# Side-chain preferences of a nanobody against a YhcH/YjgK/YiaL family protein

The target is a YhcH/YjgK/YiaL family protein from Bacteroidota, or possibly one domain of it.

Target sequence: MILDSLRGFERYLNLHSKFEKVFSYIIKHNLHEMEPGEYPVVGKDIYFTIWEGEGKGIEIPKLEVHDTYIDIHILLEGSETIGIRDRSRCDGENISYDPEKDIAFLEEMPENFVSLAPDNLAVIFPHDAHAPLIGEGKIKKAVFKVKM

The site consists mostly of loops, with a few strand residues. It combines the hydrophobic side chains of Ile58, Ile60, Met109, Phe113 and Ile134 with the acidic Glu59, Glu107 and Glu136. The binder is a nanobody of 125 residues.

Starting design: EVQLVESGGGLVQAGGSLRLFCAASGFTFSEYVMAWLRQAPGKRREWVAYIKQDESTKYADSVRDRFTISRDNAKNTVSLQMNSLKPEDTAIYFCAAIETEKNSLGRLIVLGMHWGQGTQVTVSS

Predicted starting complex, target first:
């Protein structure tokens, strides 16, 4: 997992061949002004969602994992806490993977919690089990999906 | 060092009652949200109840009107009174402490969560 500012994403562009397009898109567009919805960047290889809603509060959501996409979570408004656990410390025996949504849920509890302020980002790899949207109050965020 | 120690579990017949206790140490108890979770064999872990710092409560629909969560900030304990127990209430029950703070807008943010080893509750028919 990577936790950094939006400006700091440039230092990670060599980690994945598609990250340069994500960064180029972010610097050319004002994500803060975009309406909720799903937006393509490069076909199904790179797309993102703008989401607005209420945080999940203090009932910590189940950990989720993705097999085929890297997540880049960007907080635009409010505050968000994300619970984190390395997938190697999760029991995968009881997961129901949805290949259309590229998602499965895990029963383990988070090991660590990280907080995002506006214009912070978290890069969530397939080995990062995460529980997003923790906290009270309104959240506006972008989630980029970057195909491995 | 945060510690949460559950007790009061055991075997009870359906329709009976049981009271769980959780002794907490290593943190300022009155500043935490306290909760009970449970996990039955082969089932997903679920939230049972929580009690906030202001003593407001929330219950899972499956236990509403049968279970009561309470806290004693002087003794650093949280309890779960369980009445009208059913076989489907059989589970390991975990005490949890949720670290929170208010941001500049007065909204709760979660900083962390701690949980204990659990106590077994078995309800026989």
């Amino acid at each position: 997992m990577i936790l950094d500012s939006l400006r700091g994403f440039e230092r990670y562009l060599n980690l994945h061949s598609k990250f340069e397009k994500v960064f180029s898109y972010i610097i050319k567009h004002n994500l803060h002004e975009m309406e909720p919805g799903e937006y393509p960047v490069v076909g199904k290889d790179i797309y993102f969602t703008i989401w607005e809603g209420e945080g999940k509060g203090i009932e910590i959501p189940k950990l989720e994992v993705h097999d085929t996409y890297i997540d880049i979570h960007i907080l635009l408004e409010g505050s968000e806490t994300i619970g984190i656990r390395d997938r190697s410390r999760c029991d995968g025996e009881n997961i129901s993977y949805d290949p259309e949504k590229d998602i499965a849920f895990l029963e383990e509890m988070p090991e660590n919690f990280v907080s995002l302020a506006p214009d912070n980002l978290a890069v969530i790899f397939p080995h990062d089990a995460h529980a997003p949207l923790i906290g009270e109050g309104k959240i506006k965020k972008a989630v980029f999906k970057v195909k491995m | 060092e945060v510690q949460l120690v559950e007790s009061g579990g055991g075997l009870v017949q359906a329709g009976g009652s049981l009271r769980l206790f959780c002794a907490a140490s290593g943190f300022t108890f009155s500043e935490y949200v306290m909760a009970w979770l449970r996990q039955a064999p082969g089932k997903r872990r679920e939230w049972v109840a929580y009690i906030k710092q202001d003593e407001s409560t929330k219950y899972a629909d499956s236990v509403r009107d049968r279970f009561t969560i309470s806290r004693d900030n002087a003794k650093n304990t949280v309890s779960l009174q369980m009445n009208s127990l059913k076989p489907e209430d059989t589970a390991i029950y975990f005490c949890a402490a949720i670290e929170t703070e208010k941001n500049s807008l007065g909204r709760l943010i979660v900083l962390g969560m701690h949980w204990g080893q659990g106590t077994q509750v078995t309800v026989s028919s």

Residues are numbered sequentially along each chain, not by an antibody convention. All structures and outcomes described here are predicted by computation, and none has been measured.

1. The first variant changes binder Leu108 to Asn in CDR3, where the leucine lies against target Glu136 and hydrogen-bonds to it through the main chain. Computed binding holds level, and the starting design is retained. Asn108 also touches Glu136 and forms a hydrogen bond to it, which may offset the main-chain bonds lost here and between binder Val110 and target Thr81.

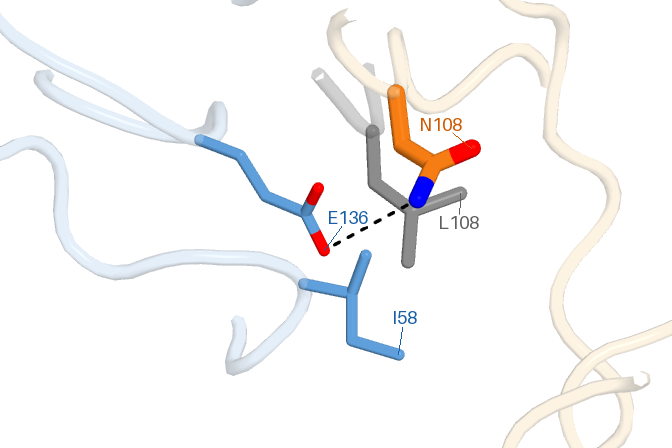
Binder Leu108 to Asn beside target Ile58 and Glu136, with the old side chain in gray, the new one in orange and target residues in blue. Each close-up shows one of several predicted models, with close polar atoms joined by dashes; the text counts only contacts that most of the models share.

2. Three CDR3 mutations come together: Ile98 to Val, Leu108 to Asp and Val110 to Ile. Beforehand, Ile98 touches target Ile58, Leu108 engages Glu136, and Val110 sits against target Ile58, Phe113 and Ile134, its backbone bonded to Thr81. Computed binding is essentially unchanged, so none is kept. Val98 loses steady contact and Asp108 puts a negative charge near Glu136, while the larger Ile110 reaches target Ile60 but lacks the Thr81 bond. Gains and losses may cancel.

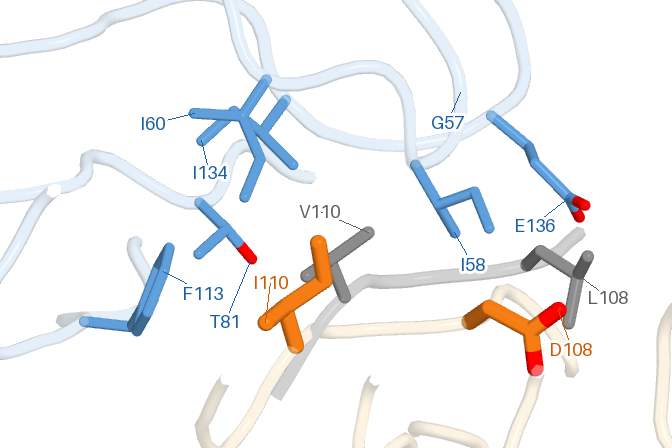
Binder Val110 to Ile and Leu108 to Asp, with target Ile58, Ile60, Thr81, Phe113, Ile134 and Glu136.

3. In CDR2, the mutation Tyr50 to Phe removes the hydroxyl from a ring that rests on target Ile58 and Glu59. It makes no appreciable difference to computed binding, and the tyrosine stays. Phenylalanine meets the same residues, suggesting that the hydroxyl contributes little.

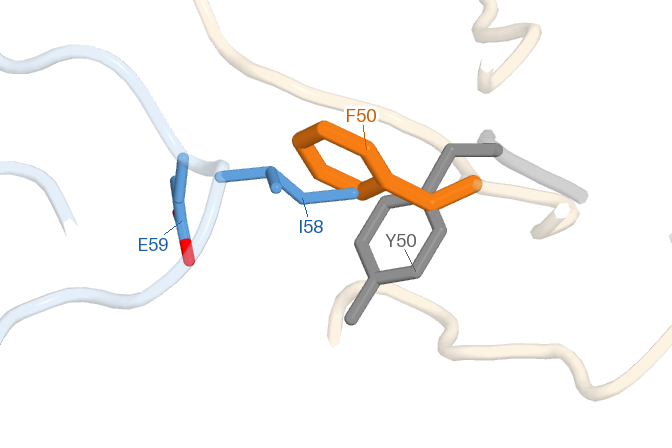
Binder Tyr50 to Phe, with target Ile58 and Glu59.

4. The mutation Met113 to Ala shortens a CDR3 side chain that contacts target Ile60, Met109 and Phe113. Computed binding goes up, making this the best design so far. Ala113 touches only target Phe113, and binder Arg44 no longer lies against target Glu107. The contacts alone do not explain the gain, although methionine may be too bulky to fit comfortably here.

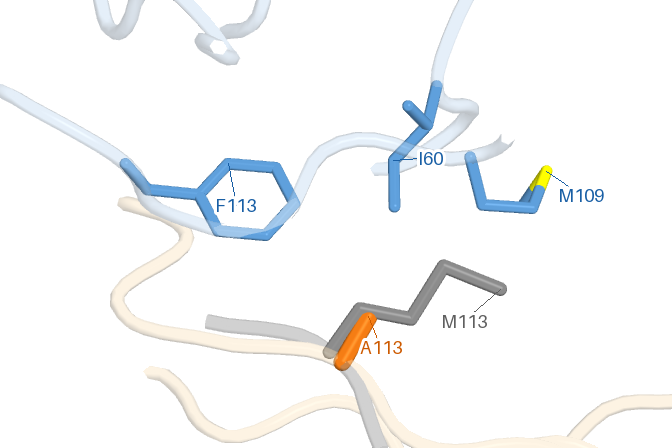
Binder Met113 to Ala, with target Ile60, Met109 and Phe113.

5. With Ala113 in place, binder Arg107 to Tyr replaces a CDR3 residue lying along target Glu136 and Gly137. The exchange sends computed binding up and is carried forward. Tyr107 keeps the Gly137 contact and trades Glu136 for target Gly78 and Ser79, while binder Leu108 and Val110 lose touch with target Ile58. These small target residues may suit a neutral side chain better than a long, charged one.

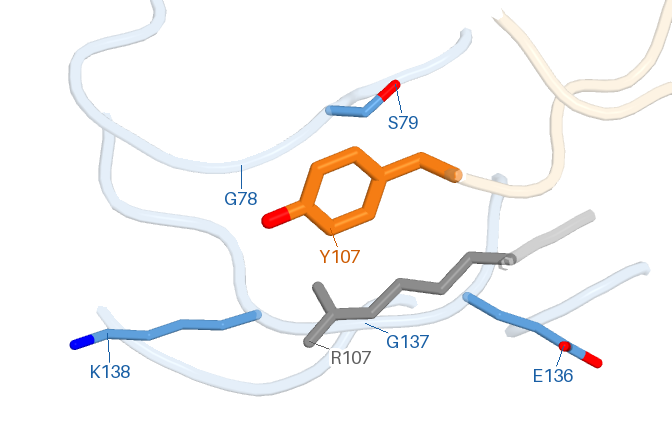
Binder Arg107 to Tyr, with target Gly78, Ser79, Glu136, Gly137 and Lys138.

6. This variant combines binder Tyr50 to Gln, Ile109 to His and Val110 to Met. Tyr50 contacts target Ile58 and Glu59, Ile109 only grazes target Ser79, Thr81 and Ser115, and Val110 meets target Phe113 and Ile134 while bonding to Thr81. Computed binding goes down sharply, and the variant is dropped. No reliable arrangement of the complex emerges, so its contacts cannot be read. Crowding at position 110 or lost hydrophobic surface at 50 or 109 is plausible, but no single mutation can be blamed.

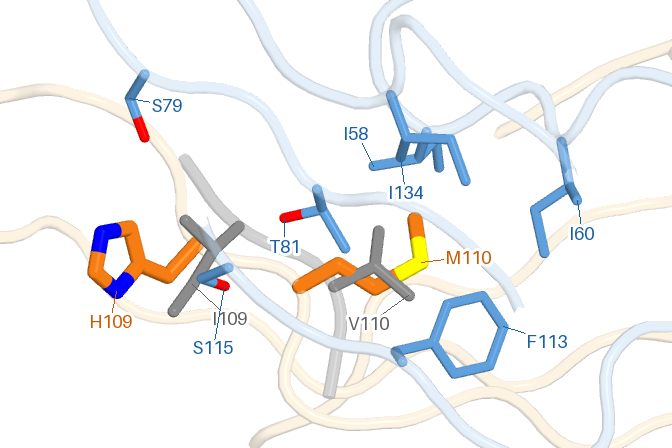
Binder Val110 to Met and Ile109 to His, with target residues including Ser79, Thr81, Phe113, Ser115 and Ile134.

7. The binder next receives Tyr107 to Arg, Gly112 to Ala and Ala113 to Met. The tyrosine covers target Gly78, Ser79 and Gly137, while target Phe113 is touched by Ala113 and marginally by Gly112. Relative to the best design so far, computed binding goes down, and the set is discarded. Arg107 bonds to the backbone of target Lys138, Met113 regains its earlier contacts, and Ala112 remains peripheral. Undoing two favorable mutations probably accounts for the decline, leaving the effect of Ala112 unknown.

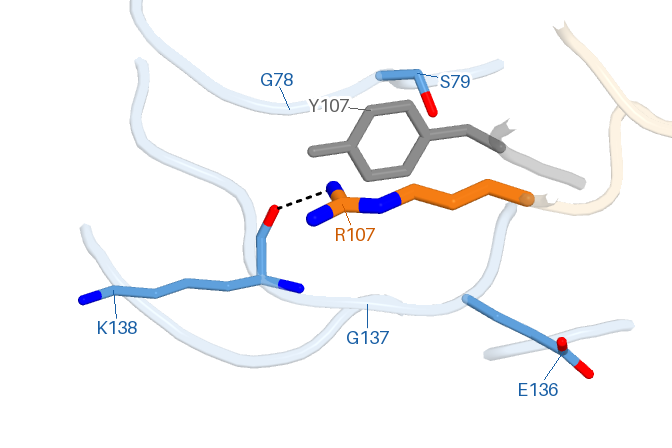
Binder Tyr107 to Arg, with target Gly78, Ser79, Glu136, Gly137 and Lys138.

8. Another combination joins binder Tyr50 to Met, Lys102 to Arg and Tyr107 to Asn. Tyr50 lies on target Ile58 and Glu59, Lys102 in CDR3 has no stable partner, and Tyr107 contacts target Gly78, Ser79 and Gly137. Computed binding goes up, and all three enter the best design so far. Met50 preserves the tyrosine's contacts, Arg102 just reaches target Glu136, and Asn107 hydrogen-bonds to Ser79. Binder Thr100 and Val110 also settle against Ile58, and Val110 against target Thr81. The new hydrogen bond may help, but this variant alone cannot apportion the credit.

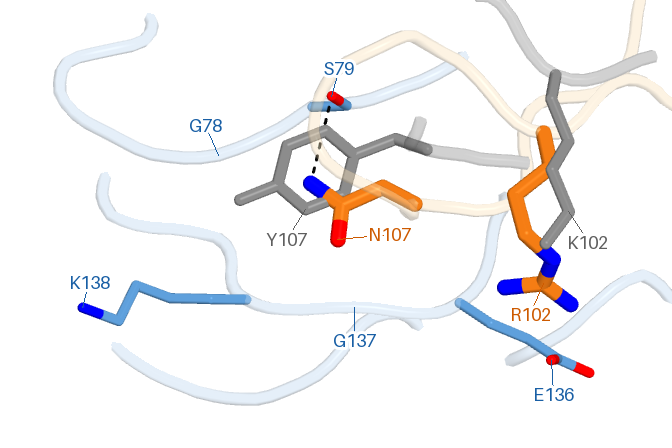
Binder Tyr107 to Asn and Lys102 to Arg, with target Gly78, Ser79, Glu136, Gly137 and Lys138.

9. Binder Leu108 to Gly removes a side chain that leans on target Glu136, at a point where the two backbones are hydrogen-bonded. Here computed binding goes down, so leucine is retained. The backbone bond survives, but binder Asn107 loses target Ser79 and binder Thr100 leaves target Ile58. Since asparagine was tolerated here earlier, the likely problem is that glycine loosens the loop, rather than that leucine itself is required.

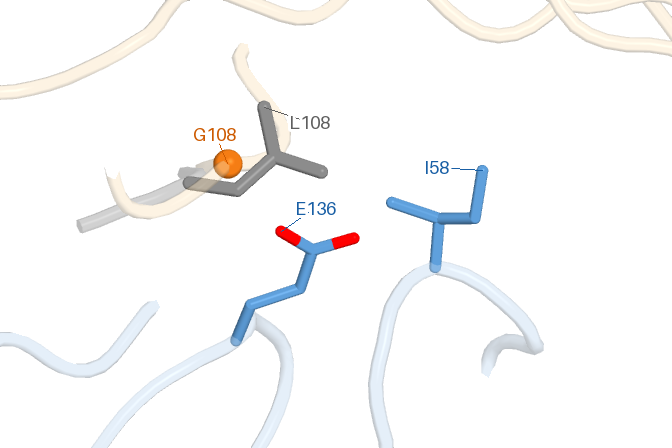
Binder Leu108 to Gly, with target Ile58 and Glu136.

10. The mutation Asn107 to Arg replaces a binder amide that touches and hydrogen-bonds to target Ser79. Computed binding goes down, and Asn107 stays. Arginine turns to target Gly137 and the Lys138 backbone, and the main-chain bond between binder Leu108 and target Glu136 disappears. Its new contacts apparently do not make up for leaving Ser79.

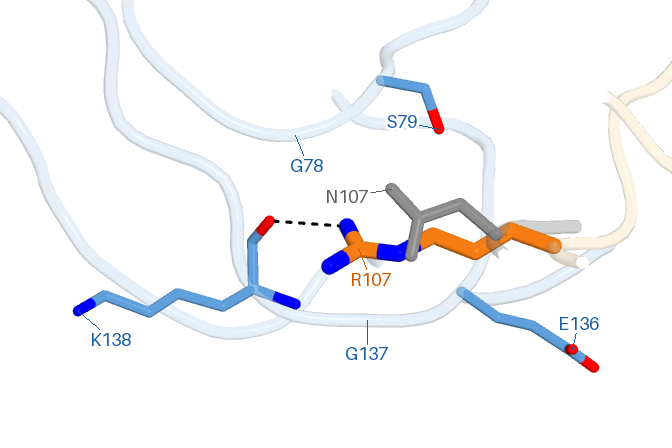
Binder Asn107 to Arg, with target Gly78, Ser79, Glu136, Gly137 and Lys138.

11. Binder Asn107 to Arg is now accompanied by Met50 to Tyr and Ile98 to Val. In the best design so far, Asn107 bonds to target Ser79, Met50 contacts target Ile58 and Glu59, and Ile98 brushes Ile58. Together they bring computed binding down and are not adopted. Tyr50 and Val98 keep their predecessors' contacts, whereas Arg107 again exchanges Ser79 for the target Lys138 backbone. Arginine alone could explain the result, so little follows about the other two.

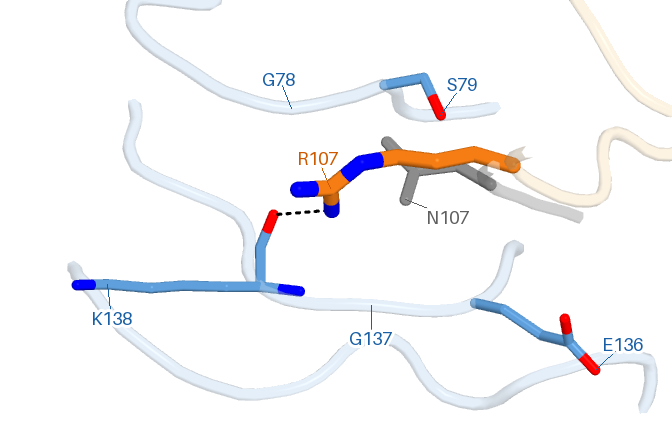
Binder Asn107 to Arg in the combined variant, with target Gly78, Ser79, Glu136, Gly137 and Lys138.

12. Binder Arg102 to Asn alters a residue in only glancing contact with target Glu136. With this mutation computed binding goes down, and the arginine is kept. Asn102 has no lasting contact with the target. A long, positive side chain may provide attraction to the acidic Glu136 even without a persistent salt bridge.

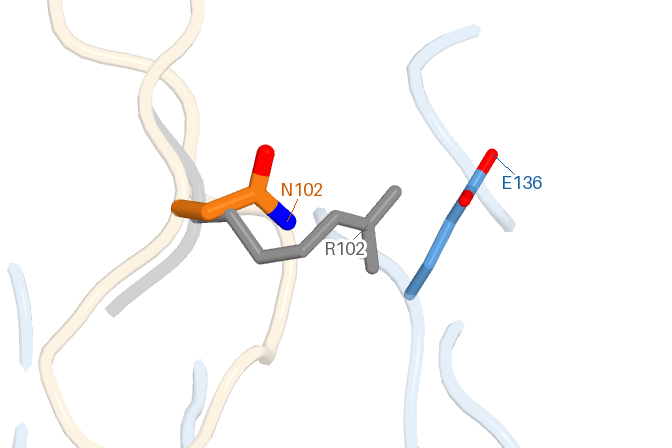
Binder Arg102 to Asn, with target Glu136.

13. In CDR3, Leu111 to Asp changes a residue that scarcely reaches target Phe113. Computed binding goes down, leaving the best design so far unaltered. Asp111 is equally peripheral, but binder Asn107 and Val110 lose their close packing with target Ser79 and Thr81, respectively. The carboxylate may disturb the loop or be disfavored near an acidic site.

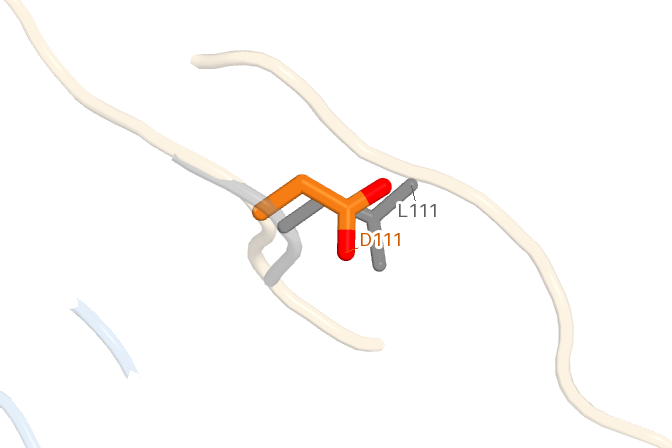
Binder Leu111 to Asp, with no target residue near enough to be drawn.

14. Binder Asn107 to Tyr puts an aromatic ring in place of the amide bonded to target Ser79. The effect is to move computed binding down, and asparagine remains. Tyr107 rests on target Gly78 and Ser79 without the hydrogen bond, and the salt bridge from binder Lys52 to target Glu136 is lost. This comparison isolates an advantage of asparagine over tyrosine, probably its compact polar fit to Ser79.

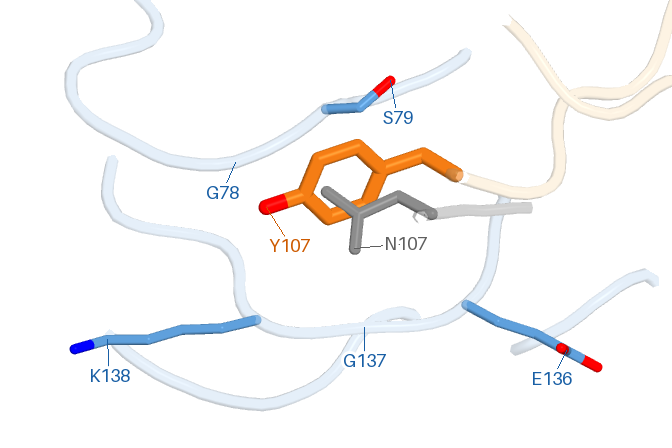
Binder Asn107 to Tyr, with target Gly78, Ser79, Glu136, Gly137 and Lys138.

15. In CDR1, Val33 to Lys replaces a small side chain seated on target Ile58. Computed binding goes down by a large margin, and the mutation is rejected. Lys33 still touches Ile58, but binder Met50 loses target Glu59 and binder Lys52 loses its salt bridge with target Glu136. A long, charged residue is probably costly to accommodate against this hydrophobic surface.

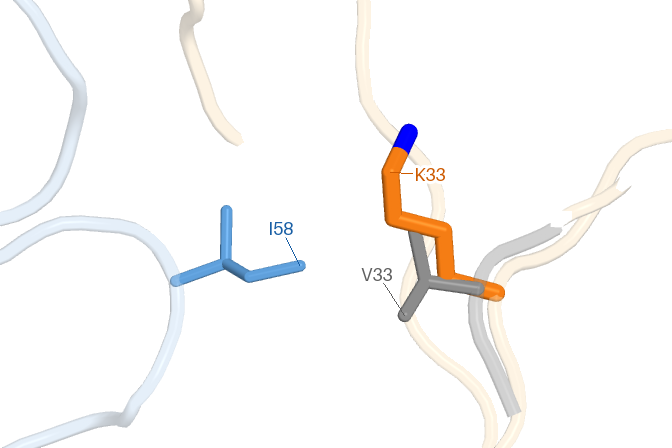
Binder Val33 to Lys, with target Ile58.

16. Binder Ile98 to Thr introduces a smaller, polar side chain where isoleucine lightly touches target Ile58. Computed binding goes far down, so isoleucine is retained. Thr98 makes no steady contact, and binder Thr100 and Val110 both part from Ile58. Valine, similar in shape to threonine, appeared in two combinations without so large a loss, which suggests that a hydrophobic residue here supports the conformation of CDR3.

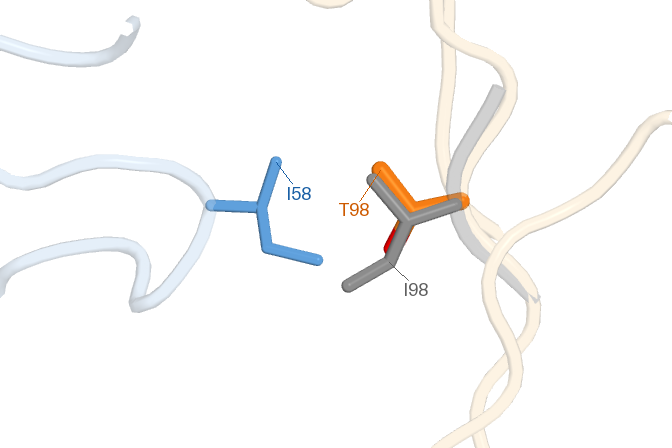
Binder Ile98 to Thr, with target Ile58.

The best design overall is variant 8, which differs from the start by Tyr50 to Met, Lys102 to Arg, Arg107 to Asn and Met113 to Ala. Its computed binding is far above that of the starting design, and its interface is predicted with moderate confidence.

Final design: EVQLVESGGGLVQAGGSLRLFCAASGFTFSEYVMAWLRQAPGKRREWVAMIKQDESTKYADSVRDRFTISRDNAKNTVSLQMNSLKPEDTAIYFCAAIETERNSLGNLIVLGAHWGQGTQVTVSS

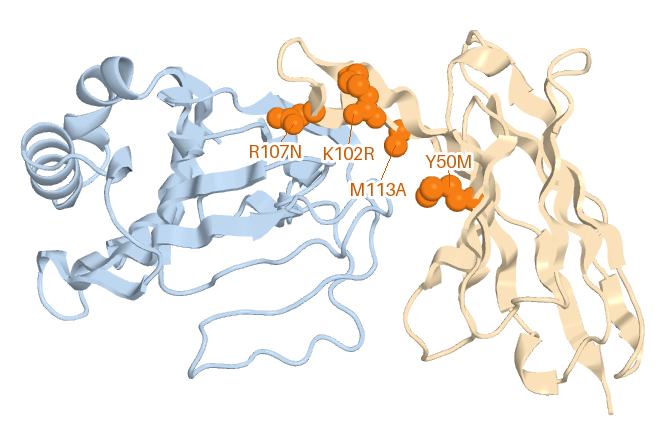
The whole final complex, with the target in pale blue, the binder in pale orange and the side chains that differ from the start as orange spheres.

The predictions favor a binder that surrounds target Ile58 with hydrophobic side chains, supplied here by Val33, Met50, Ile98 and Val110, although the advantage of methionine at 50 is never isolated. Binder Trp47 and Trp115 extend this surface over target Ile60 and Met109. Binder Lys52 and Lys58 pair with target Glu136 and Glu59, respectively, and binder Arg45 hydrogen-bonds to target Glu107. These five residues are not varied, so their importance is inferred from the modelled structure alone.

Within CDR3, the predictions prefer a small residue at 113, a short hydrogen-bonding side chain at 107 facing target Ser79, and arginine over asparagine at 102. They argue against methionine at 113, arginine at 107, glycine at 108 and aspartate at 111. Among single mutations, those most to be avoided are a charged lysine at 33 and a polar threonine at 98, both beside target Ile58.